# A nanobody against a euryarchaeal phosphoribosyl-ATP pyrophosphatase

The surface that the nanobody covers on phosphoribosyl-ATP pyrophosphatase from Euryarchaeota consists of an exposed loop and the helices beside it, where tyrosines and aliphatic side chains lie among many acidic ones. All structures and binding outcomes described here come from computation, and none has been measured.

Target sequence: MILDELYDVLMDRKINPKEGSYTSKLLYHQKGVNKILEKLGEECVELILAVKDGKREEIVYETADLVYHLLVLLVKLDIKLEEIWKELERRRK

Starting nanobody sequence: QVQLAESGGGLVQPGGSLRLSCSASGGFSSFYIMGWYRQAPGKQRELVASIRLIGGGKTNYADSVKGRFTISRDNVEKRVYLEMNNLKPEDTAVYYCNADRVINVYWGQGTQVTVSS

The predicted pose of the binder on its target:
Amino acid sequence: MILDELYDVLMDRKINPKEGSYTSKLLYHQKGVNKILEKLGEECVELILAVKDGKREEIVYETADLVYHLLVLLVKLDIKLEEIWKELERRRK
Amino acid sequence: QVQLAESGGGLVQPGGSLRLSCSASGGFSSFYIMGWYRQAPGKQRELVASIRLIGGGKTNYADSVKGRFTISRDNVEKRVYLEMNNLKPEDTAVYYCNADRVINVYWGQGTQVTVSS
Repeated sequence: MILDELYDVLMDRKINPKEGSYTSKLLYHQKGVNKILEKLGEECVELILAVKDGKREEIVYETADLVYHLLVLLVKLDIKLEEIWKELERRRK
Repeated sequence: QVQLAESGGGLVQPGGSLRLSCSASGGFSSFYIMGWYRQAPGKQRELVASIRLIGGGKTNYADSVKGRFTISRDNVEKRVYLEMNNLKPEDTAVYYCNADRVINVYWGQGTQVTVSS
């Protein structure tokens, strides 16, 4: 539900690029998908550091930031969020 | 109700300094990134500097201002600053505060910076 809504906002930033939007800048960066991949690596490190610091608020924040960048990647690659759900549902039993 | 208010613009001689301030009412803690854009007469608005309000406060600068401008944040006062040093006539523009919380993007009304002898 919240992830579907977020995905739709990110897709809108692709279809209707918005001046001043970080999402639109990522989606149309001159490095292409590589810029998003860079950010995913950086955010993984930030999450690891937050866990080692032991600060719950930072862990929640960096986790959400990582999820955000994962969704930007899916939007960039035209992968529907439903495809992720179907794979996760296939693993339930 | 998010409102961004810029201050600190003005007239300055080449080589001079100015400090811009942007205050955010109602929403500072929810912003992902804040920054400054500028628009010179007859040109498109361009990013000058940005700072993440979350985590370690990673900054980004336009090549034309690197080494001369510094962006910073004050989470207690809920402000973002742009320290502008060694100003050049090419820096003359209306400077806009910008805030992005992904779902929404906000703009200030702008403050004029004029660099002339």

Residues are numbered sequentially along each chain, without an antibody numbering scheme. In the starting model, the binder's CDR3 and framework residues Tyr37, Arg45 and Trp107 lie against the target's Lys18–Ser21 loop. CDR1 meets target Tyr22 and Asp65, and CDR2 reaches target Glu43 and Tyr61. Every mutation is in the binder, and each mutant is built on and compared with the working design, the best one found up to that point.

## The CDRs around the target's first helix and Tyr22

The first mutant is Ile103→Tyr, in CDR3, where the isoleucine holds target Arg13 through a backbone hydrogen bond. It is predicted to bind better and becomes the working design. Tyr103 keeps that bond and adds packing against target Leu6 and Val9, while binder Lys58 gains a salt bridge to target Glu46. The larger ring probably reaches a nonpolar patch that isoleucine leaves uncovered.

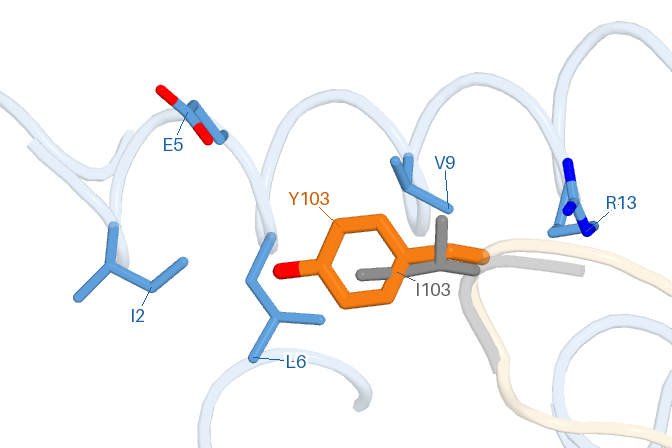
Ile103→Tyr beside target Leu6, Val9 and Arg13, with the old side chain in gray, the new one in orange and target residues in blue. Each close-up shows one of several predicted models, with close polar atoms joined by dashes; the discussion ignores those that don't recur across predictions.

Tyr32→Arg + Arg52→Tyr + Gly55→Arg + Val105→Ile alters all three CDRs. Beforehand, Tyr32 contacts target Tyr22 and Asp65, Arg52 pairs with target Glu43 and Asp65, Gly55 has no lasting contact, and Val105 rests on the target loop. The combination is computed to be unfavorable and is dropped. Arg32 and Arg55 both pair with Asp65, Arg55 also with Glu43, and Tyr52 hydrogen-bonds to target Tyr22 and Lys39. Ile105 packs much as valine does, while binder Lys58 loses packing against target Glu46. The relocated salt bridges may be poor substitutes, but no mutation can be blamed individually.

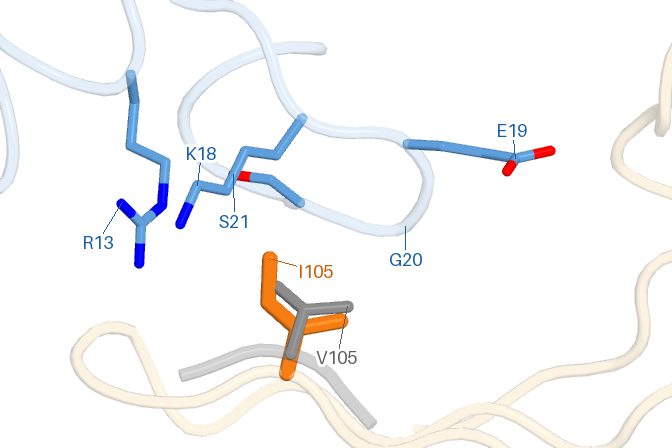
Val105→Ile beside target Lys18, Gly20 and Ser21.

Asp100→Tyr replaces a CDR3 side chain that hydrogen-bonds to the backbone of target Tyr22. The mutation is predicted to be strongly deleterious, and the model cannot place the binder reliably. A bulky ring is unlikely to reproduce the bond that a short carboxylate makes to the main chain.

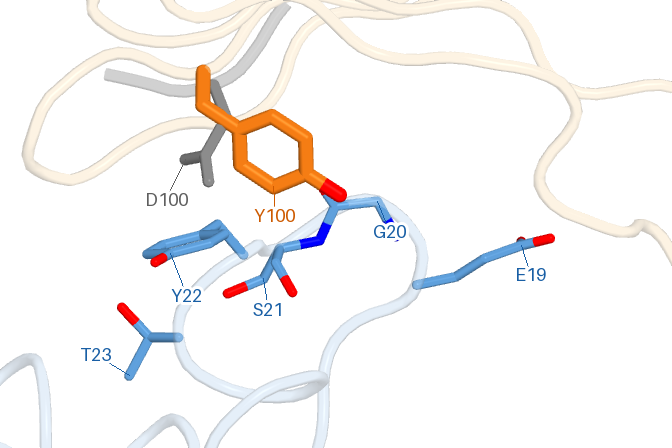
Asp100→Tyr laid onto the earlier design's pose, near target Gly20, Ser21, Tyr22 and Thr23.

In CDR1, Ile33→Leu reshapes a side chain that lies against target Tyr22. The change is predicted to be neutral, and isoleucine stays. Leu33 makes no persistent contact, and binder Arg52 loses its hydrogen bond to Tyr22, which suggests that neither interaction contributes much.

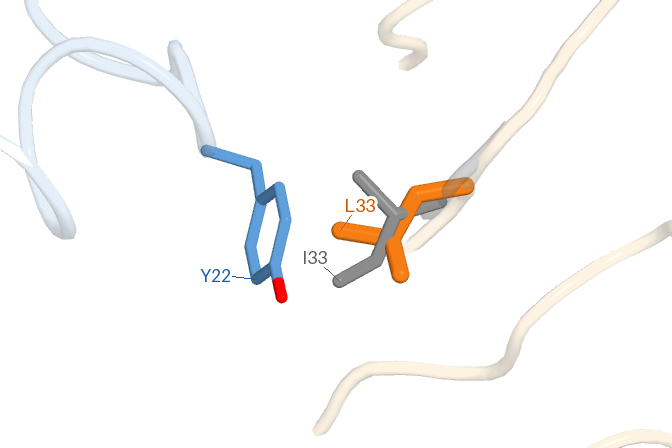
Ile33→Leu beside target Tyr22.

Asp100→Leu puts a nonpolar side chain of similar size in place of the aspartate bonded to the target's Tyr22 backbone. This mutant is predicted to bind far worse, and its docking is uncertain. Since leucine roughly preserves the shape, the missing polar group is the likelier cause.

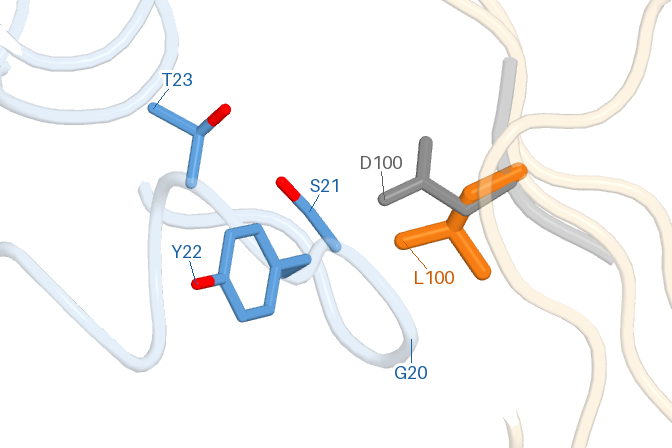
Asp100→Leu superposed on the earlier design's pose, with target Gly20 to Thr23.

Ile33→Pro returns to the CDR1 residue that touches target Tyr22. The result is computed to be highly unfavorable, with no dependable binding geometry. Leucine gives up the same contact harmlessly, so the fault probably lies in the backbone: proline restricts its angles and lacks an amide hydrogen.

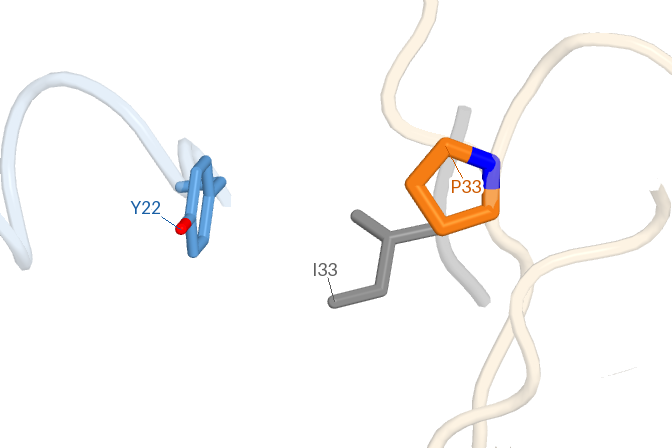
Ile33→Pro next to target Tyr22.

Asp100→Met offers a flexible side chain where aspartate bonds to the main chain of target Tyr22. A strongly deleterious effect is predicted, and the model settles on no clear complex. Aromatic, branched and flexible replacements thus fare alike, pointing to a need for the aspartate's compact polar group. Asp100 is retained.

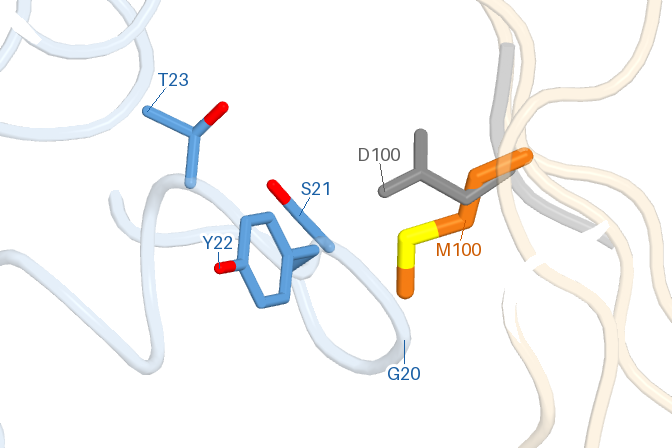
Asp100→Met placed on the earlier design's pose, near target Ser21, Tyr22 and Thr23.

Phe31→Ile changes a CDR1 residue with no sustained hold on the target. It is predicted to be neutral and is not adopted. Isoleucine also stays clear of the target, so there is apparently little here to gain or lose.

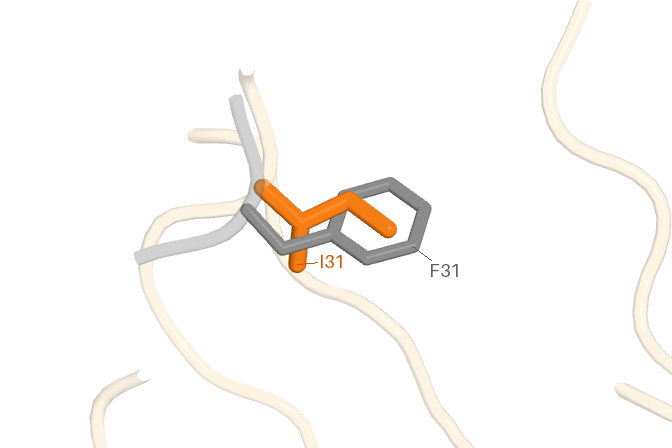
Phe31→Ile, with no target residue close enough to be drawn.

Val102→Asn, in CDR3, replaces a residue that packs against target Tyr68 and hydrogen-bonds through its backbone to target Arg13. The mutant is predicted to bind much worse and is discarded. Its placement is too uncertain for contacts to be assigned, but an amide would plausibly shed water without compensation in these largely nonpolar surroundings.

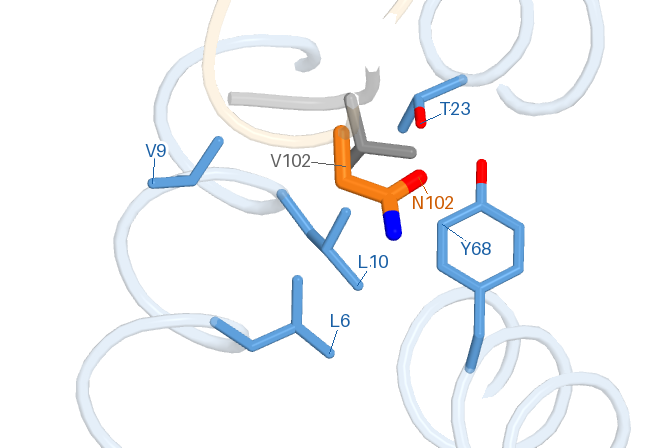
Val102→Asn among target Leu6, Val9, Leu10, Thr23 and Tyr68.

## The binder against the target's acidic helices and Tyr61

Ile54→Gly removes a CDR2 side chain that leans on target Tyr61. The mutation is predicted to be beneficial and enters the working design. Gly54 only grazes Tyr61, so added contacts do not explain the gain. Glycine may relieve crowding, or allow a loop conformation that other residues adopt less easily.

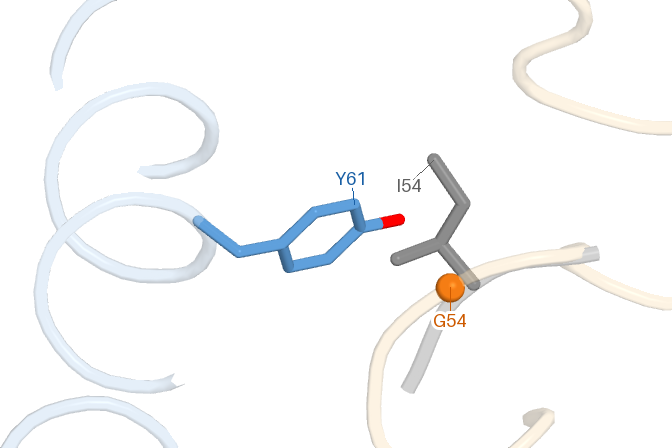
Ile54→Gly beside target Tyr61.

Arg52→Gly deletes the CDR2 side chain that forms salt bridges with target Glu43 and Asp65 and a hydrogen bond to target Tyr22, while lying near the like-charged target Lys39. The deletion is computed to be highly unfavorable, so arginine stays. Gly52 has no steady partner, although binder Tyr32 gains contact with target Tyr68. The lost attraction to the acids appears to outweigh any relief from Lys39.

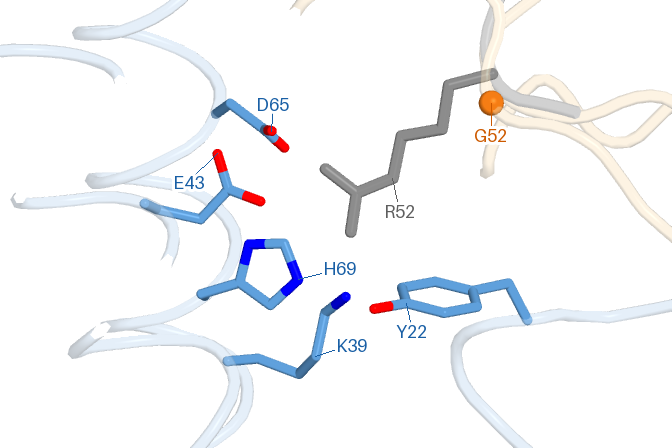
Arg52→Gly with target Tyr22, Lys39, Glu43 and Asp65.

Tyr32→Asp acts on the CDR1 ring that packs against target Tyr22 and Asp65 and hydrogen-bonds to the latter. Much worse binding is predicted, and tyrosine is kept. Asp32 no longer engages the target. Binder Ser30 and Phe31 now touch target Tyr61, while binder Arg52 loses its salt bridge to target Glu43 and binder Leu47 leaves target Lys25. Loss of the ring and repulsion from Asp65 probably both contribute.

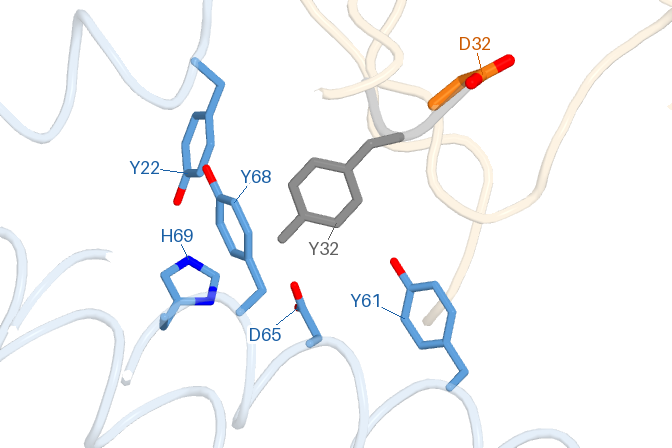
Tyr32→Asp near target Tyr22, Tyr61, Asp65 and Tyr68.

Gly54→Ser adds a small polar side chain where glycine just brushes target Tyr61. This mutant is predicted to bind worse and is set aside. Ser54 both packs against Tyr61 and hydrogen-bonds to it, a reminder that extra contacts need not improve a design. They may not repay the space or backbone freedom given up.

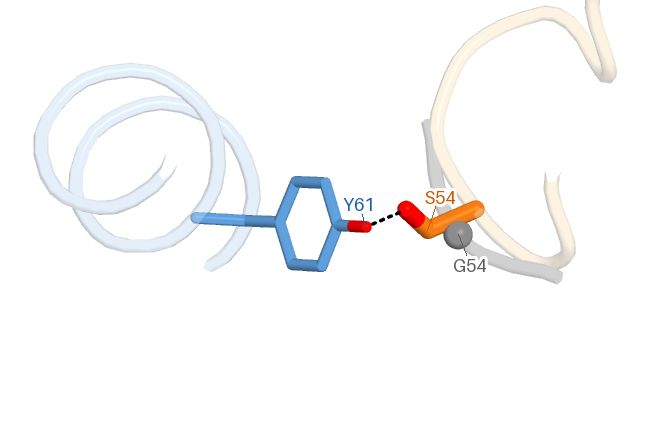
Gly54→Ser next to target Tyr61.

Gly54→Thr tests a branched side chain at the same light contact with target Tyr61. The substitution is computed to be unfavorable, leaving glycine in place. Thr54 makes only marginal contact, with target Asp65. Glycine outperforms isoleucine, serine and threonine, suggesting that the absence of a side chain matters more than polarity.

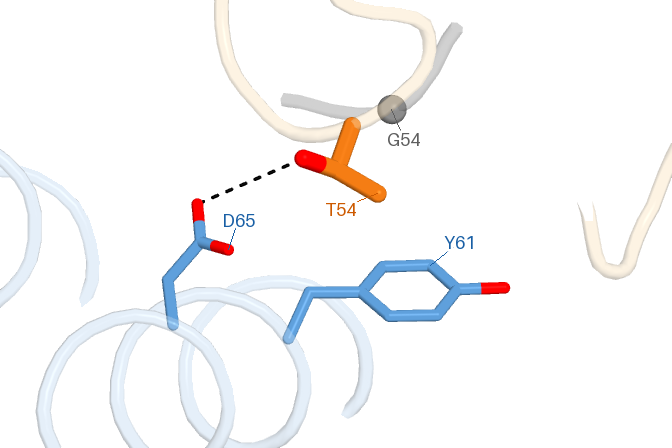
Gly54→Thr near target Tyr61 and Asp65.

Arg52→Tyr + Asn98→Gln + Tyr103→Phe + Val105→Tyr spans CDR2 and CDR3. In the working design, Arg52 bridges target Glu43 and Asp65, Asn98 skims target Gly20, Tyr103 contacts target Leu6, Val9 and Arg13, and Val105 covers the target loop. Together the mutations are predicted to be strongly deleterious, and none is kept.

Tyr52 hydrogen-bonds to target Tyr22 and Lys39 but cannot form salt bridges. Gln98 bonds to the Gly20 backbone, Phe103 retains its packing without the Arg13 bond, and Tyr105 reaches Arg13. Binder Tyr37, Leu47 and Lys58 also lose contacts. Removal of Arg52 is a plausible cause, given the outcome with glycine there, but this mutant does not isolate it.

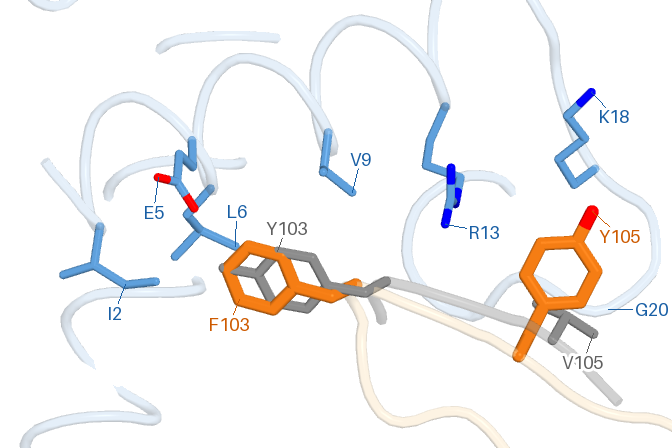
Tyr103→Phe + Val105→Tyr beside target Leu6, Val9, Arg13, Lys18 and Gly20.

## The CDRs near target Glu46 and Tyr68 and at the interface rim

Gly56→His + Gly57→Val + Val102→Leu + Asn104→Asp changes two CDR2 glycines that lack stable contacts, the valine that meets target Tyr68 and Arg13, and an asparagine at the edge of Arg13. The mutant is predicted to bind better, and all four mutations pass into the working design.

His56 hydrogen-bonds to target Glu46 and packs against target Leu49, while Val57 stays free. Leu102 keeps the Tyr68 contact without the backbone bond to Arg13, which Asp104 touches only lightly. Binder Arg52 leaves target Tyr22 and Lys39, packs on target Tyr61 and gains a salt bridge to target Glu62, and binder Asn98 bonds to the backbone of target Gly20. A better fit of CDR2 to the acidic helices could explain the gain, though the credit cannot be divided.

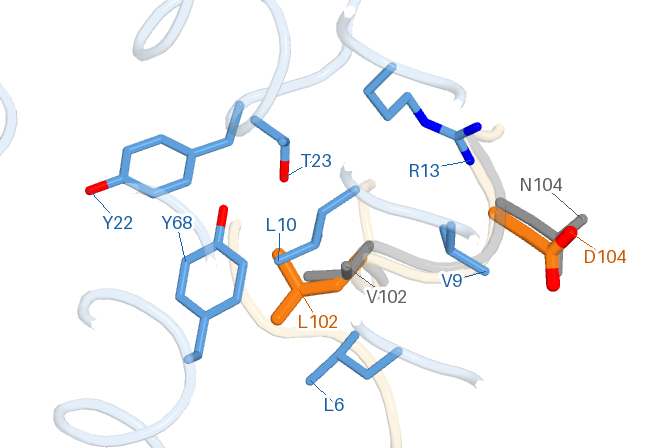
Val102→Leu + Asn104→Asp near target Leu6, Leu10, Arg13, Tyr22 and Tyr68.

Phe28→Tyr adds a hydroxyl to a CDR1 ring that does not regularly touch the target. The prediction is neutral, and phenylalanine remains. Tyr28 finds no partner either, consistent with a position outside the interface.

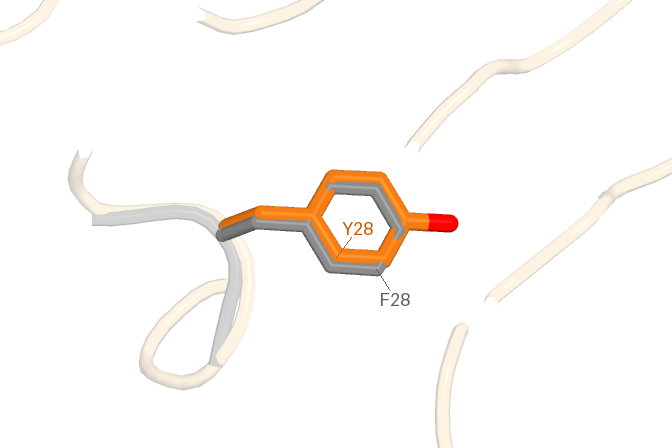
Phe28→Tyr, with no target residue near enough to be shown.

Leu102→Glu introduces a charge where leucine packs against target Tyr68. It is computed to be highly unfavorable and is not retained. Glu102 still touches Tyr68 and restores the backbone bond to target Arg13. Binder Arg52 gains a salt bridge to target Glu46 as binder Lys58 loses its own. As with asparagine, the likely cost is a polar group in a site suited to valine or leucine.

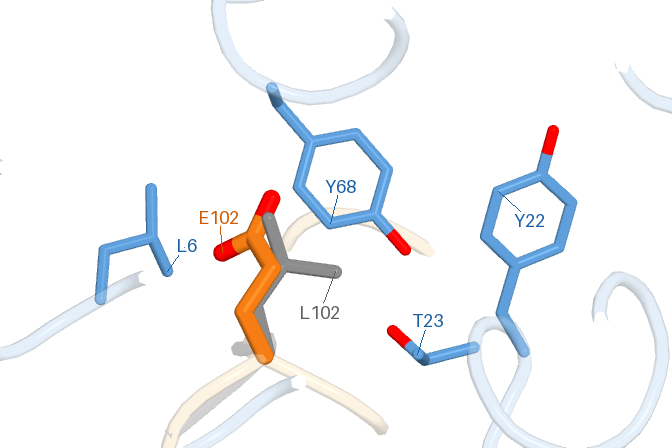
Leu102→Glu among target Leu6, Tyr22, Thr23 and Tyr68.

Arg101→Thr shortens a CDR3 side chain with no consistent target contact. The mutation is predicted to be beneficial and is carried forward. Thr101 makes no lasting contact either, and binder Tyr103 loses its packing on target Val9, so the contacts do not account for the improvement. An effect on the shape of CDR3 is possible.

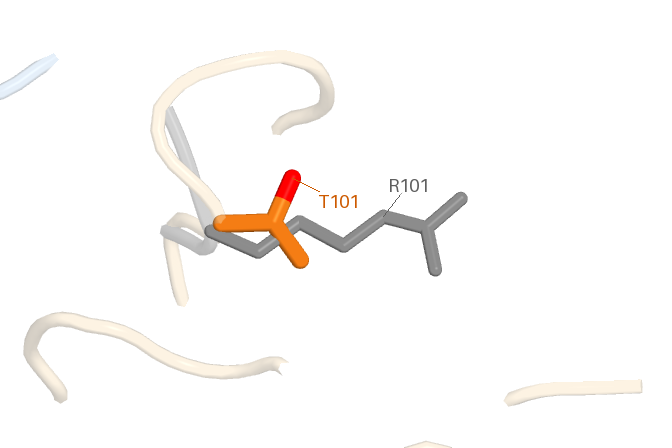
Arg101→Thr, with no target residue close enough to appear.

## The assembled interface

The best design overall carries Ile54→Gly + Gly56→His + Gly57→Val + Arg101→Thr + Val102→Leu + Ile103→Tyr + Asn104→Asp. It is predicted to bind far better than the starting nanobody, and its interface is modelled with confidence.

Final nanobody sequence: QVQLAESGGGLVQPGGSLRLSCSASGGFSSFYIMGWYRQAPGKQRELVASIRLGGHVKTNYADSVKGRFTISRDNVEKRVYLEMNNLKPEDTAVYYCNADTLYDVYWGQGTQVTVSS

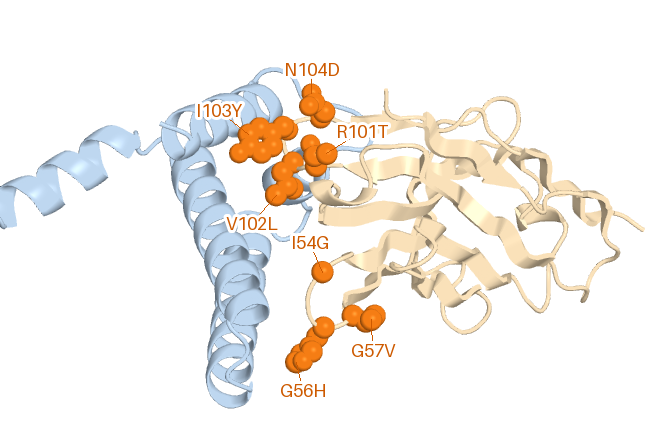
The whole final complex, with the target in pale blue, the binder in pale orange and the side chains that differ from the start as orange spheres.

The predictions favor three binder residues as anchors: Asp100 bonded to the backbone of target Tyr22, Tyr32 against target Tyr22 and Asp65, and a positively charged Arg52 among target Glu43, Glu62 and Asp65. In CDR3 they favor an aliphatic residue at 102 against target Tyr68, and tyrosine over isoleucine at 103, along the target's first helix. Glycine is preferred at 54, and threonine over arginine at 101.

Binder His56 and Lys58 complement the acidic surface around target Glu46, while binder Tyr37, Arg45, Val105 and Trp107 cover the target loop, though none of these is tested alone. Binder positions 28 and 31 tolerate the conservative changes tried.

The predictions disfavor hydrophobic replacements at 100, polar or acidic side chains at 102, an acid at 32, proline at 33, added side chains at 54 and loss of the arginine at 52.